Exploring a minibinder for a DOMON-like domain-containing protein

The target is a DOMON-like domain-containing protein from a Gammaproteobacteria bacterium.

Target sequence: MQASAELICHPAIARQAVRRVGAEIGWDPQGHGLRLSFVVGGAPGELRFPPPGPAVRRDDLWRETCFELFLRPPAGTAYREFNFAPSGAWAAWTFADRRSGRRDLELPAAPAITCRYDVAQWQVEIRLPLAPEPALRAGLSAVLQERDGELSYWALAHGGPRQDFHDPATQTLLLEPLA

Starting binder: GKELEINLIYEFDFSAKIVTIILINPDTGEEASKKIPYKDSNDAREKLEKKGLEVDSANFVLLLDPIIVIDDGEDADEAFKKVKKKILGDDDDN

Predicted complex (target, then binder):
């Protein structure tokens, strides 16, 4: 993986059974797309999981546990958002500017999502079928639903008193193309 | 009695529609696994529950105590083999 980080829980959220969220991202060396991995420290019984479902596009995945990727070119205001659920469902959009001009983003195939867990932690592996690109700003985020239904919001950084993963301040990772 | 804490891991591959159950004896490092194909979440639940793995009805969370009790006259390896047979089936077919 080209980059890794520990995600930060937004400080407006009081507390969680989630102990940590680690994230990794990198281009596949063999050109098969972008790979992501999220590791959530915390017993799966302390969290809520959607049931395994079809690997299809769905909106509003952020209302429950989901992992998110933002990709921003170095110039302009447009960007892409990807959501990945531990049920296998996904979503992808383009935005013309922050939270505006949303359109569905077509992918050549559904992202491959694998979810693995034991009594102490949980991991999601994602292969996103994207052609290689020049350097991008990336945001890595997670919405995690605890057993009581409360959501916590995790990102590389937070830009304000309310969580907002669309804030460019949360998208601090430079994702370079492979040499 | 004595106790053995096993490593119990579940892995869902949503594209292939396969759940893999992985058991690891932490004392010996012995690992055993079984891939279980499923059609949908109800089928996955039924198949896992038939193996004695409890699935929470509201949250699709597998509820398994990884602590197993070692019976009188039994060692940890024998207890692990019983759990393997109960959950994964007879490994003598390997």
């Amino acid at each position: 993986m080209q980059a890794s980080a520990e995600l930060i829980c937004h400080p407006a959220i009081a507390r969680q059974a989630v102990r940590r969220v680690g994230a990794e991202i990198g281009w596949d060396p063999q050109g098969h797309g972008l790979r992501l991995s999220f590791v959530v420290g915390g017993a799966p019984g302390e969290l809520r999981f959607p049931p395994p479902g079809p690997a299809v596009r769905r909106d509003d995945l952020w209302r429950e546990t989901c992992f998110e990727l933002f990709l921003r070119p170095p110039a302009g205001t447009a960007y892409r958002e990807f959501n990945f659920a531990p049920s296998g469902a996904w979503a992808a959009w383009t935005f013309a500017d922050r939270r505006s001009g949303r359109r569905d983003l077509e992918l050549p195939a559904a992202p491959a999502i694998t979810c693995r867990y034991d009594v102490a932690q949980w991991q999601v592996e994602i292969r996103l079928p994207l052609a290689p690109e020049p350097a991008l700003r990336a945001g890595l985020s997670a919405v995690l639903q605890e057993r009581d239904g409360e959501l916590s919001y995790w990102a590389l950084a937070h830009g304000g008193p309310r969580q907002d993963f669309h804030d460019p301040a949360t998208q601090t990772l430079l994702l370079e193309p492979l040499a | 009695g004595k106790e053995l804490e096993i490593n119990l891991i579940y892995e869902f591959d949503f594209s292939a529609k396969i759940v893999t159950i992985i058991l690891i004896n932490p004392d010996t490092g012995e690992e055993a696994s079984k891939k279980i194909p499923y059609k949908d979440s109800n089928d996955a639940r039924e198949k896992l529950e038939k193996k004695g793995l409890e699935v929470d009805s509201a949250n699709f969370v597998l509820l398994l105590d990884p602590i197993i009790v070692i019976d009188d006259g039994e060692d940890a390896d024998e207890a692990f083999k019983k759990v393997k047979k109960k959950i994964l089936g007879d490994d003598d077919d390997n």

All structures, and all verdicts on whether binding rises, falls or holds, are computed rather than measured.

The first mutant is N7K. The binder's Asn7, in its first strand, has no lasting contact with the target. Is N7K affinity-enhancing, affinity-reducing or affinity-neutral?

Prediction: Affinity-neutral. Lys7 finds no stable partner either, and the starting binder remains the parent sequence.

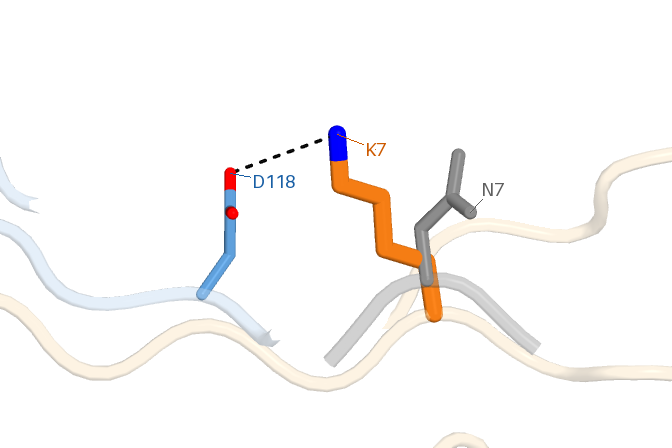
N7K near the target's Asp118, with the old side chain gray, the new one orange and target residues blue. Throughout, dashed lines are the polar contacts of just the one model drawn; some don't hold up in repeat predictions, and the text doesn't count them.

In F14L+S41A, the binder's loop residue Phe14 lies against the target's Pro52, Pro86, Ser87, Gly88, Ile113 and Cys115, while helical Ser41 meets Pro52. In which direction does the pair push binding?

Prediction: Upward. Leu14 gives up Cys115 but keeps the rest, including a backbone hydrogen bond to Ile113, and Ala41 still meets Pro52. Leucine may fit this largely nonpolar patch better, or alanine may suit the proline better than a hydroxyl does. Both mutations enter the parent sequence.

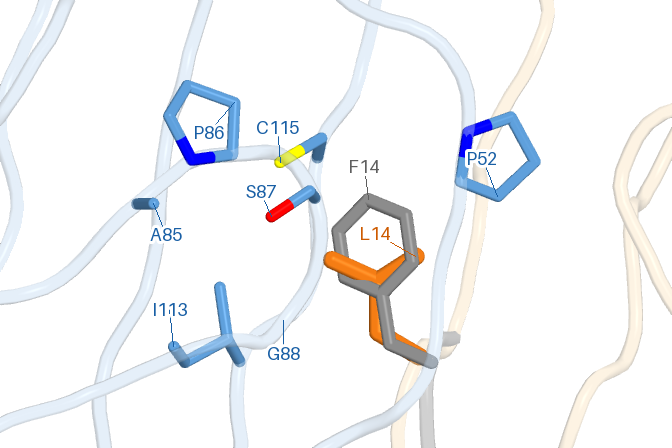
F14L among the target's Pro52, Pro86, Ser87, Gly88, Ile113 and Cys115.

The binder's Phe12, in the first strand, touches the target's Pro52 and Tyr117 and bonds to the Cys115 backbone; Glu31 has no partner on the target. Might F12H+E31A be expected to bind more poorly?

Prediction: Yes, much more poorly. His12 retains the backbone bond and Pro52 but loses Tyr117, and Ala31 stays out of contact. A polar ring is probably a poor match for these hydrophobic neighbours.

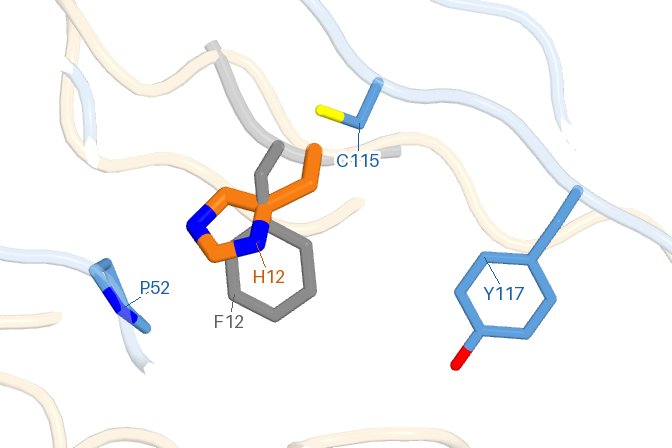
F12H with the target's Pro52, Cys115 and Tyr117.

Neither the binder's helical Ala44 nor its loop residue Val61 holds a consistent target contact in the parent sequence. How would you categorise A44L+V61Q: enhancing, reducing or neutral?

Prediction: Affinity-enhancing. Gln61 rests against the target's Phe49 and hydrogen-bonds to the backbone of Leu47 and Phe49, while Leu44 grazes Pro52. An amide that satisfies exposed backbone is a plausible source of the gain, though the mutations are not separated. Both are carried forward.

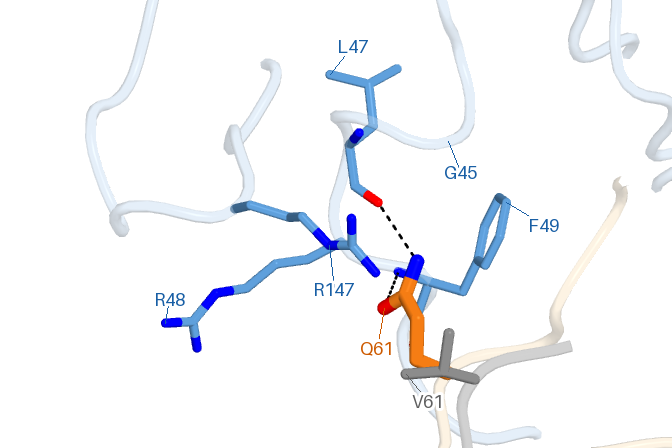
V61Q beside the target's Leu47, Arg48, Phe49 and Arg147.

Q61I+L62M replaces that glutamine and the binder's neighbouring Leu62, which touches the target's Phe49 and Tyr117. Which way does binding move?

Prediction: Downward. Ile61 contacts Phe49 and Tyr117, but its side chain cannot form hydrogen bonds, and Met62 disengages. Either loss could be responsible.

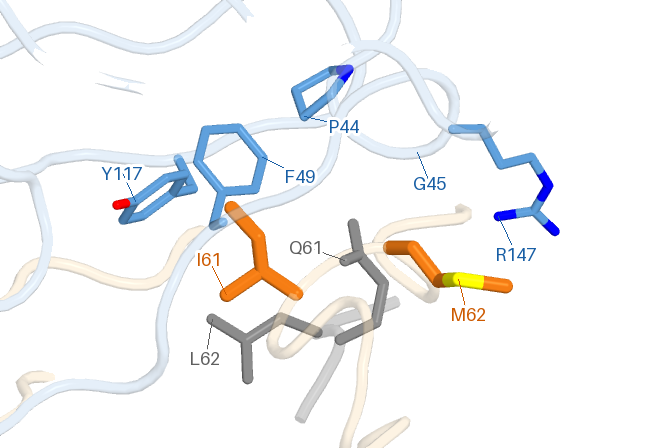
Q61I+L62M near the target's Phe49, Tyr117 and Arg147, with the old binder laid onto the new pose.

L14M alters the binder's leucine in the patch around the target's Pro86 and Ile113. Should we expect poorer binding?

Prediction: Yes, poorer binding is expected. Met14 reaches Cys115 but lets go of Pro86, and the binder's Gln61 loses its hold on the target's Phe49. A branched side chain seems to fill this site better than a flexible, linear one.

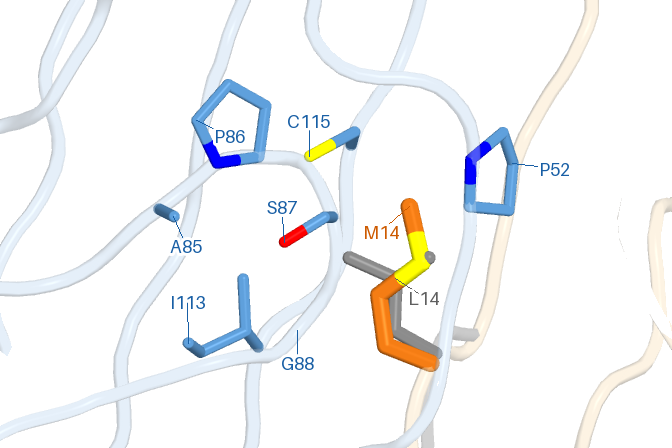
L14M with the target's Pro52, Pro86, Ile113 and Cys115.

N7K returns, now in the current parent sequence, where the binder's Asn7 still has no regular target contact. Is it enhancing, reducing or neutral here?

Prediction: Affinity-enhancing. Lys7 just brushes the target's Asp118. Opposite charges may help, but so faint a contact hardly explains the gain, especially as the same mutation was neutral earlier. Lys7 joins the parent sequence.

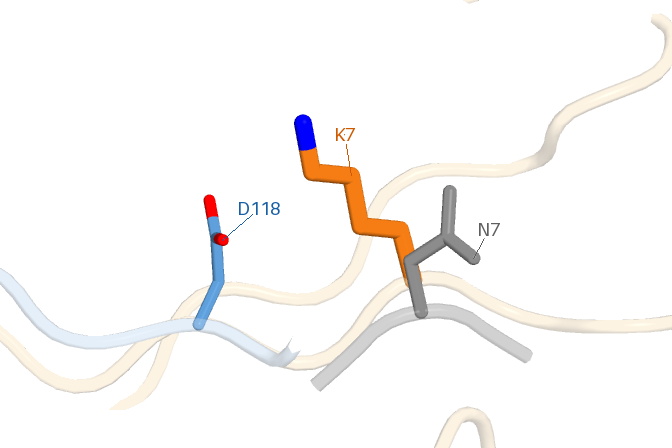
N7K and the target's Asp118.

Two binder loop residues change in F60V+L64W. Phe60 covers the target's Phe49, Pro51 and Pro52, and Leu64 lies along Tyr117, Asp118 and Val119. Where does this push binding?

Prediction: Sharply downward. Val60 keeps the prolines and gains a backbone bond to Phe49, but no longer packs against it. Trp64 loses touch with the target. Valine may be too small for its site, tryptophan too bulky, or both.

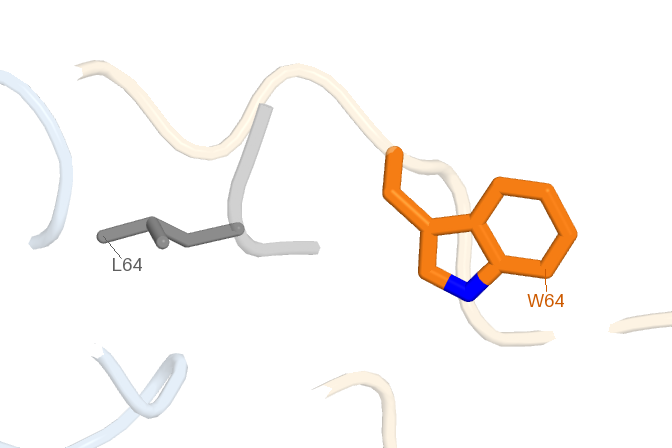
L64W, with the old binder laid onto the new pose and no target residue close enough to draw.

F60L+P66R changes the binder's Phe60 again, along with Pro66, a loop residue touching the target's Val119. Might this mutant bind more poorly?

Prediction: Yes, far weaker binding is expected. Leu60 holds both target prolines but misses Phe49, and Arg66 makes no lasting contact. Spanning that surface may take an aromatic ring, and removing proline could also loosen the binder's loop.

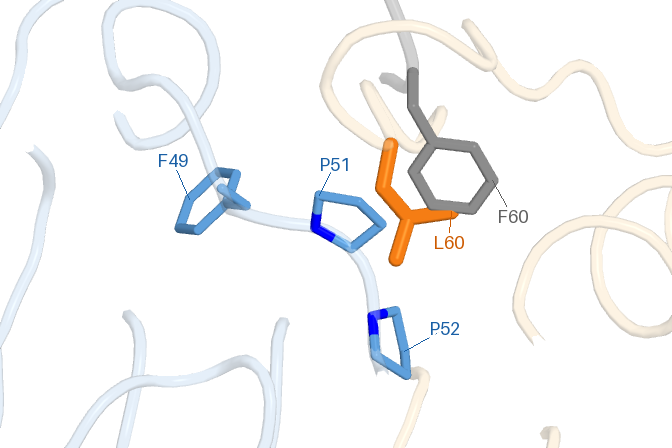
F60L facing the target's Phe49, Pro51 and Pro52.

Now L62M comes alone, with the binder's Leu62 resting on the target's Phe49. Does it enhance, reduce or preserve affinity?

Prediction: Affinity-reducing. Met62 touches the target's Tyr117 instead, and the binder's Phe12 and Phe60 also part from Phe49. Leucine probably helps organise this hydrophobic cluster, so methionine may account for some of the earlier Q61I+L62M decline.

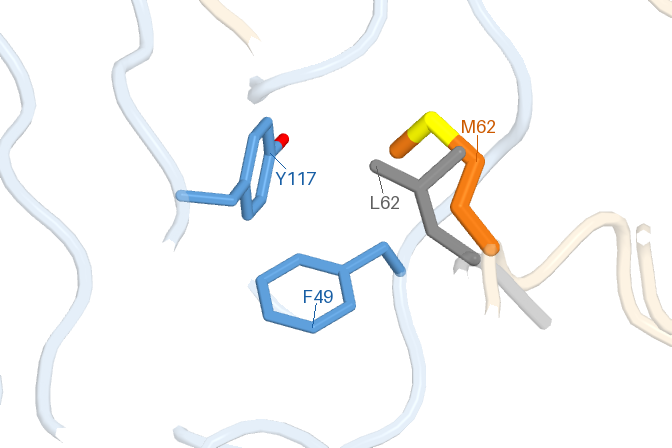
L62M with the target's Phe49 and Tyr117.

Y10L+D13S sits in the binder's first strand, where Tyr10 forms a backbone hydrogen bond with the target's Tyr117 and Asp13 skims Ile113. In which direction does binding go?

Prediction: Steeply downward. Leu10 and Ser13 preserve those contacts, so the local picture does not explain the drop. Further away, the binder's Gln61 loses its bond to the target's Phe49 and Leu62 slips off that residue, hinting at an indirect effect.

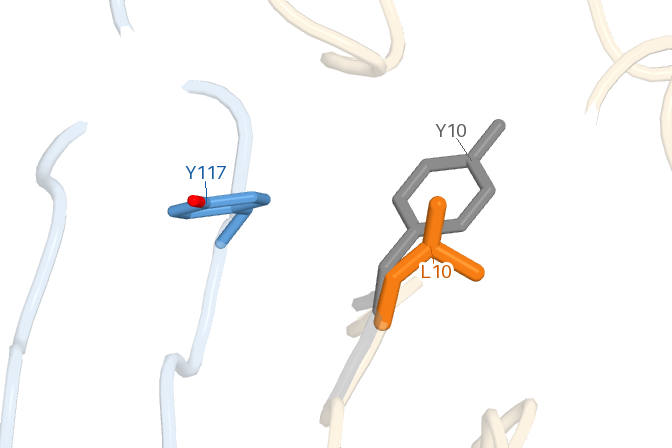
Y10L opposite the target's Tyr117.

In the same binder strand, Ile9 leans on the target's Arg116, and Phe12 now contacts Phe49 and Tyr117. Would I9F+F12L be expected to bind less well?

Prediction: Yes, it should bind less well. Phe9 adds contact with the target's Asp118, but Leu12 trades Phe49 for Pro52. Hydrophobicity alone may not be enough at position 12, though Phe9 could share responsibility.

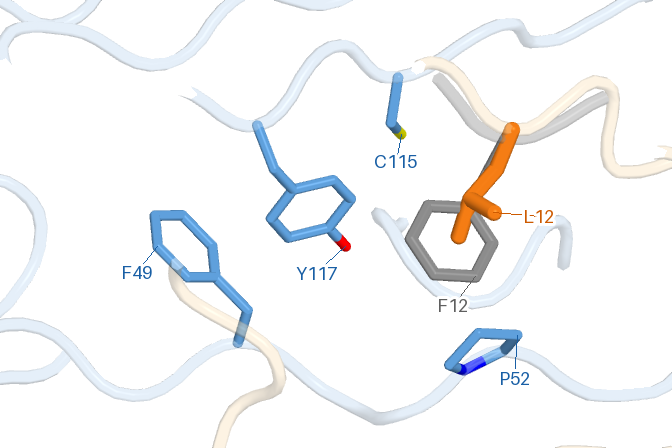
F12L among the target's Phe49, Pro52, Cys115 and Tyr117.

The binder's Glu5, in the first strand, does not engage the target, whereas Gln61 bonds to the target's Phe49 backbone and lies against Phe49 and Arg147. Is E5P+Q61V enhancing, reducing or neutral?

Prediction: Affinity-reducing. Val61 only grazes the target's Gly45 and Leu47, and Pro5 stays out of contact. The missing amide is a likely cause, but proline can also disrupt a strand.

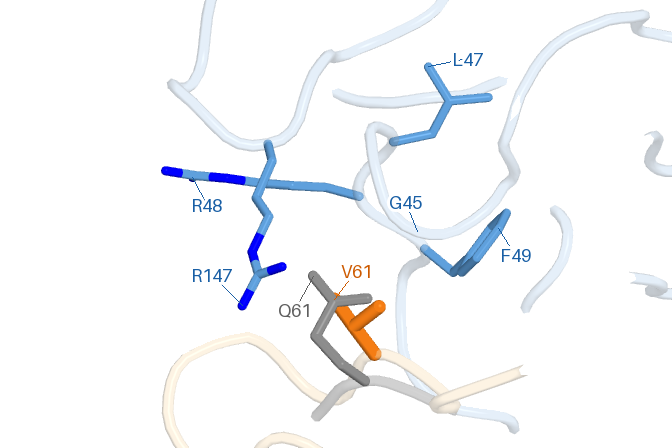
Q61V near the target's Gly45, Leu47, Phe49 and Arg147.

L14Q+L64H puts polar side chains in place of two binder leucines, one by the target's Pro86 and Ile113, the other along Tyr117 to Val119. Which way is binding pushed?

Prediction: Far downward. Gln14 bonds to the Pro86 backbone but abandons Pro52 and Ile113, including the backbone bond there. His64 makes only glancing contact with Val119. The new hydrogen bond apparently cannot repay the lost nonpolar packing.

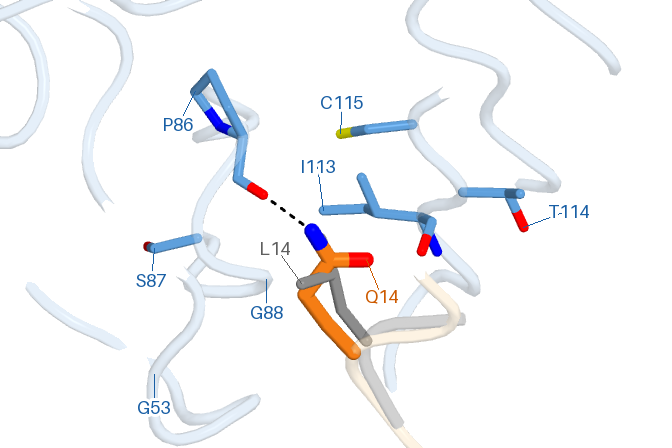
L14Q with the target's Pro86, Ser87, Gly88 and Ile113.

A41S+L64F changes the binder's Ala41, which lightly meets the target's Pro51 and Pro52, and again its Leu64 beside Tyr117 to Val119. Might binding suffer?

Prediction: Yes, much poorer binding is expected. Ser41 sits much as alanine did, and Phe64 keeps leucine's partners while adding the target's Pro44. However, the binder's Phe12 leaves the target's Phe49, and Gln61 loses its bond there. The larger ring may shift the binder, although serine's role is not isolated.

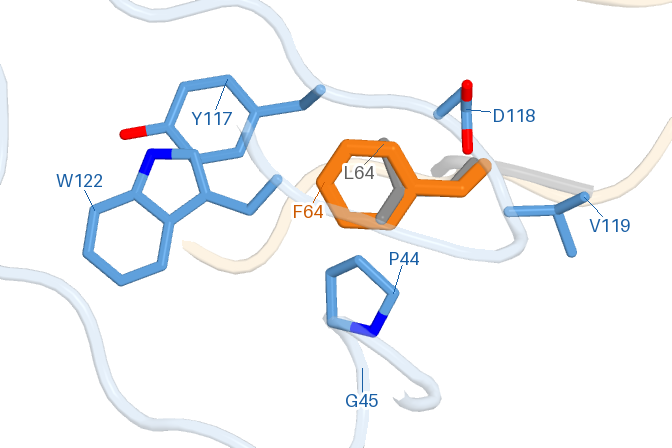
L64F against the target's Pro44, Tyr117, Asp118 and Val119.

F12W+L62Y enlarges two binder residues that touch the target's Phe49, with Phe12 also meeting Tyr117. How would you categorise its effect on affinity?

Prediction: Strongly affinity-reducing. Trp12 moves to the target's Pro52, Cys115 and Trp122, and Tyr62 merely skims Tyr117. Neither holds Phe49, and the salt bridge from the binder's Glu11 to the target's Arg116 disappears. The cluster probably lacks room for the extra bulk.

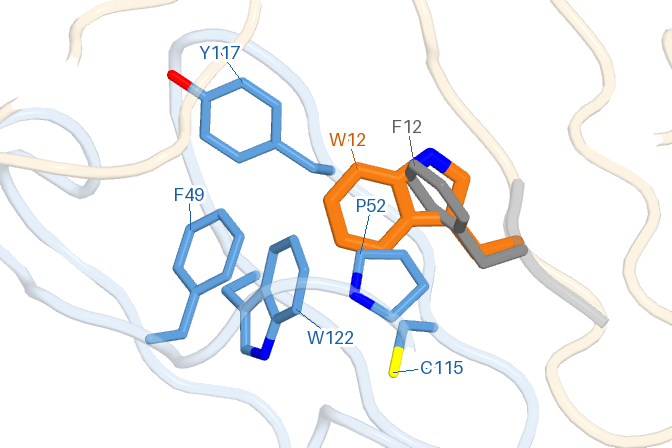
F12W with the target's Phe49, Pro52, Cys115, Tyr117 and Trp122.

The binder's loop residue Tyr38 touches the target's Pro52, while Gln61 links Phe49 and Arg147. In which direction does Y38F+Q61S move binding?

Prediction: Downward. Phe38 keeps Pro52. Ser61 hydrogen-bonds to Arg147 but loses Phe49, and a new salt bridge from the binder's Asp56 to the target's Arg147 does not rescue it. Serine is probably too short to do glutamine's job.

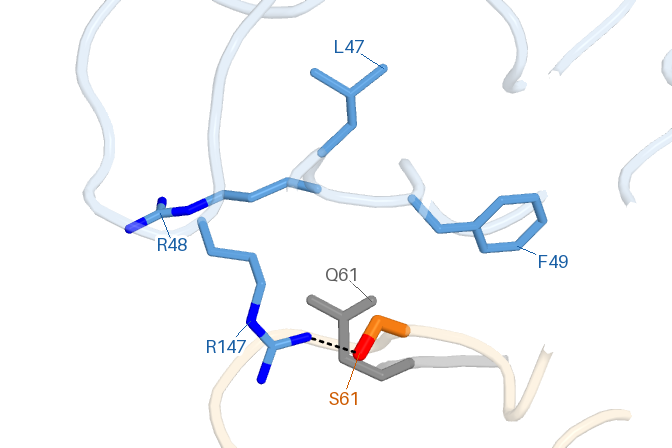
Q61S near the target's Leu47, Arg48, Phe49 and Arg147.

The binder's strand residues Asp13 and Ile22 only brush the target, at Ile113 and Arg116 respectively. Might D13W+I22V be expected to bind more poorly?

Prediction: Yes, far more poorly. No reliable bound arrangement emerges, so new contacts cannot be read. Tryptophan might crowd the paired strands, but that is conjecture.

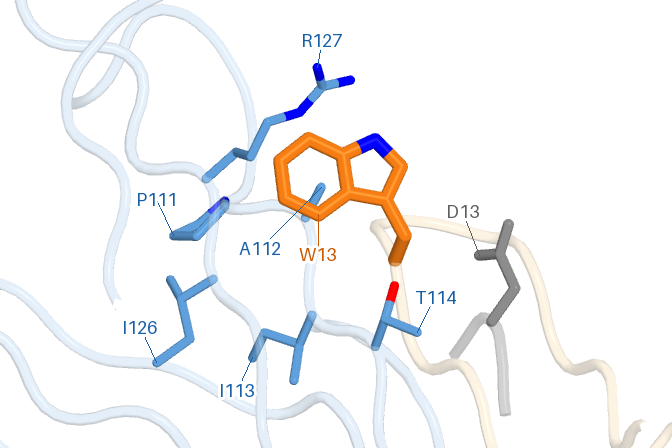
D13W near the target's Ala112, Ile113 and Thr114, with the mutant laid onto the earlier design's pose.

The best design overall carries N7K+F14L+S41A+A44L+V61Q. It is predicted to bind far better than the starting binder, with a confidently modelled interface.

Final binder: GKELEIKLIYEFDLSAKIVTIILINPDTGEEASKKIPYKDANDLREKLEKKGLEVDSANFQLLLDPIIVIDDGEDADEAFKKVKKKILGDDDDN

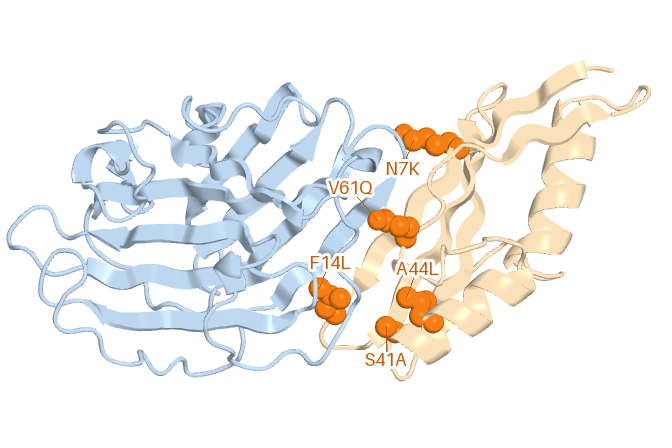
The final complex, with the target pale blue, the binder pale orange and side chains that differ from the start as orange spheres.

The predictions favor a binder whose backbone at positions 10, 12 and 14 pairs with the target's Tyr117, Cys115 and Ile113, with the binder's Ile9 and Glu11 attending to the target's Arg116. Around the target's Phe49, they favor Phe12, Phe60 and Leu62 for hydrophobic packing, plus Gln61, whose long, polar side chain reaches the backbone. Leucine is preferred at binder position 14, by the target's Pro86 and Ile113, and at 64, along Tyr117 to Val119. The binder's Tyr38 and Leu44 cover the target's Pro52, and Pro66 meets Val119. Lys7 and Ala41 are worth keeping, though their roles are less clear.

The predictions discourage methionine at binder positions 14 and 62. With less certainty, because the mutations came in pairs, they also discourage polar residues at 12 and 14, resizing the rings at 12 and 60, rings at 62 and 64, short or nonpolar residues at 61, and disturbing Tyr10 or Asp13. Above all, they favor keeping the grip on the target's Phe49 over adding contacts elsewhere.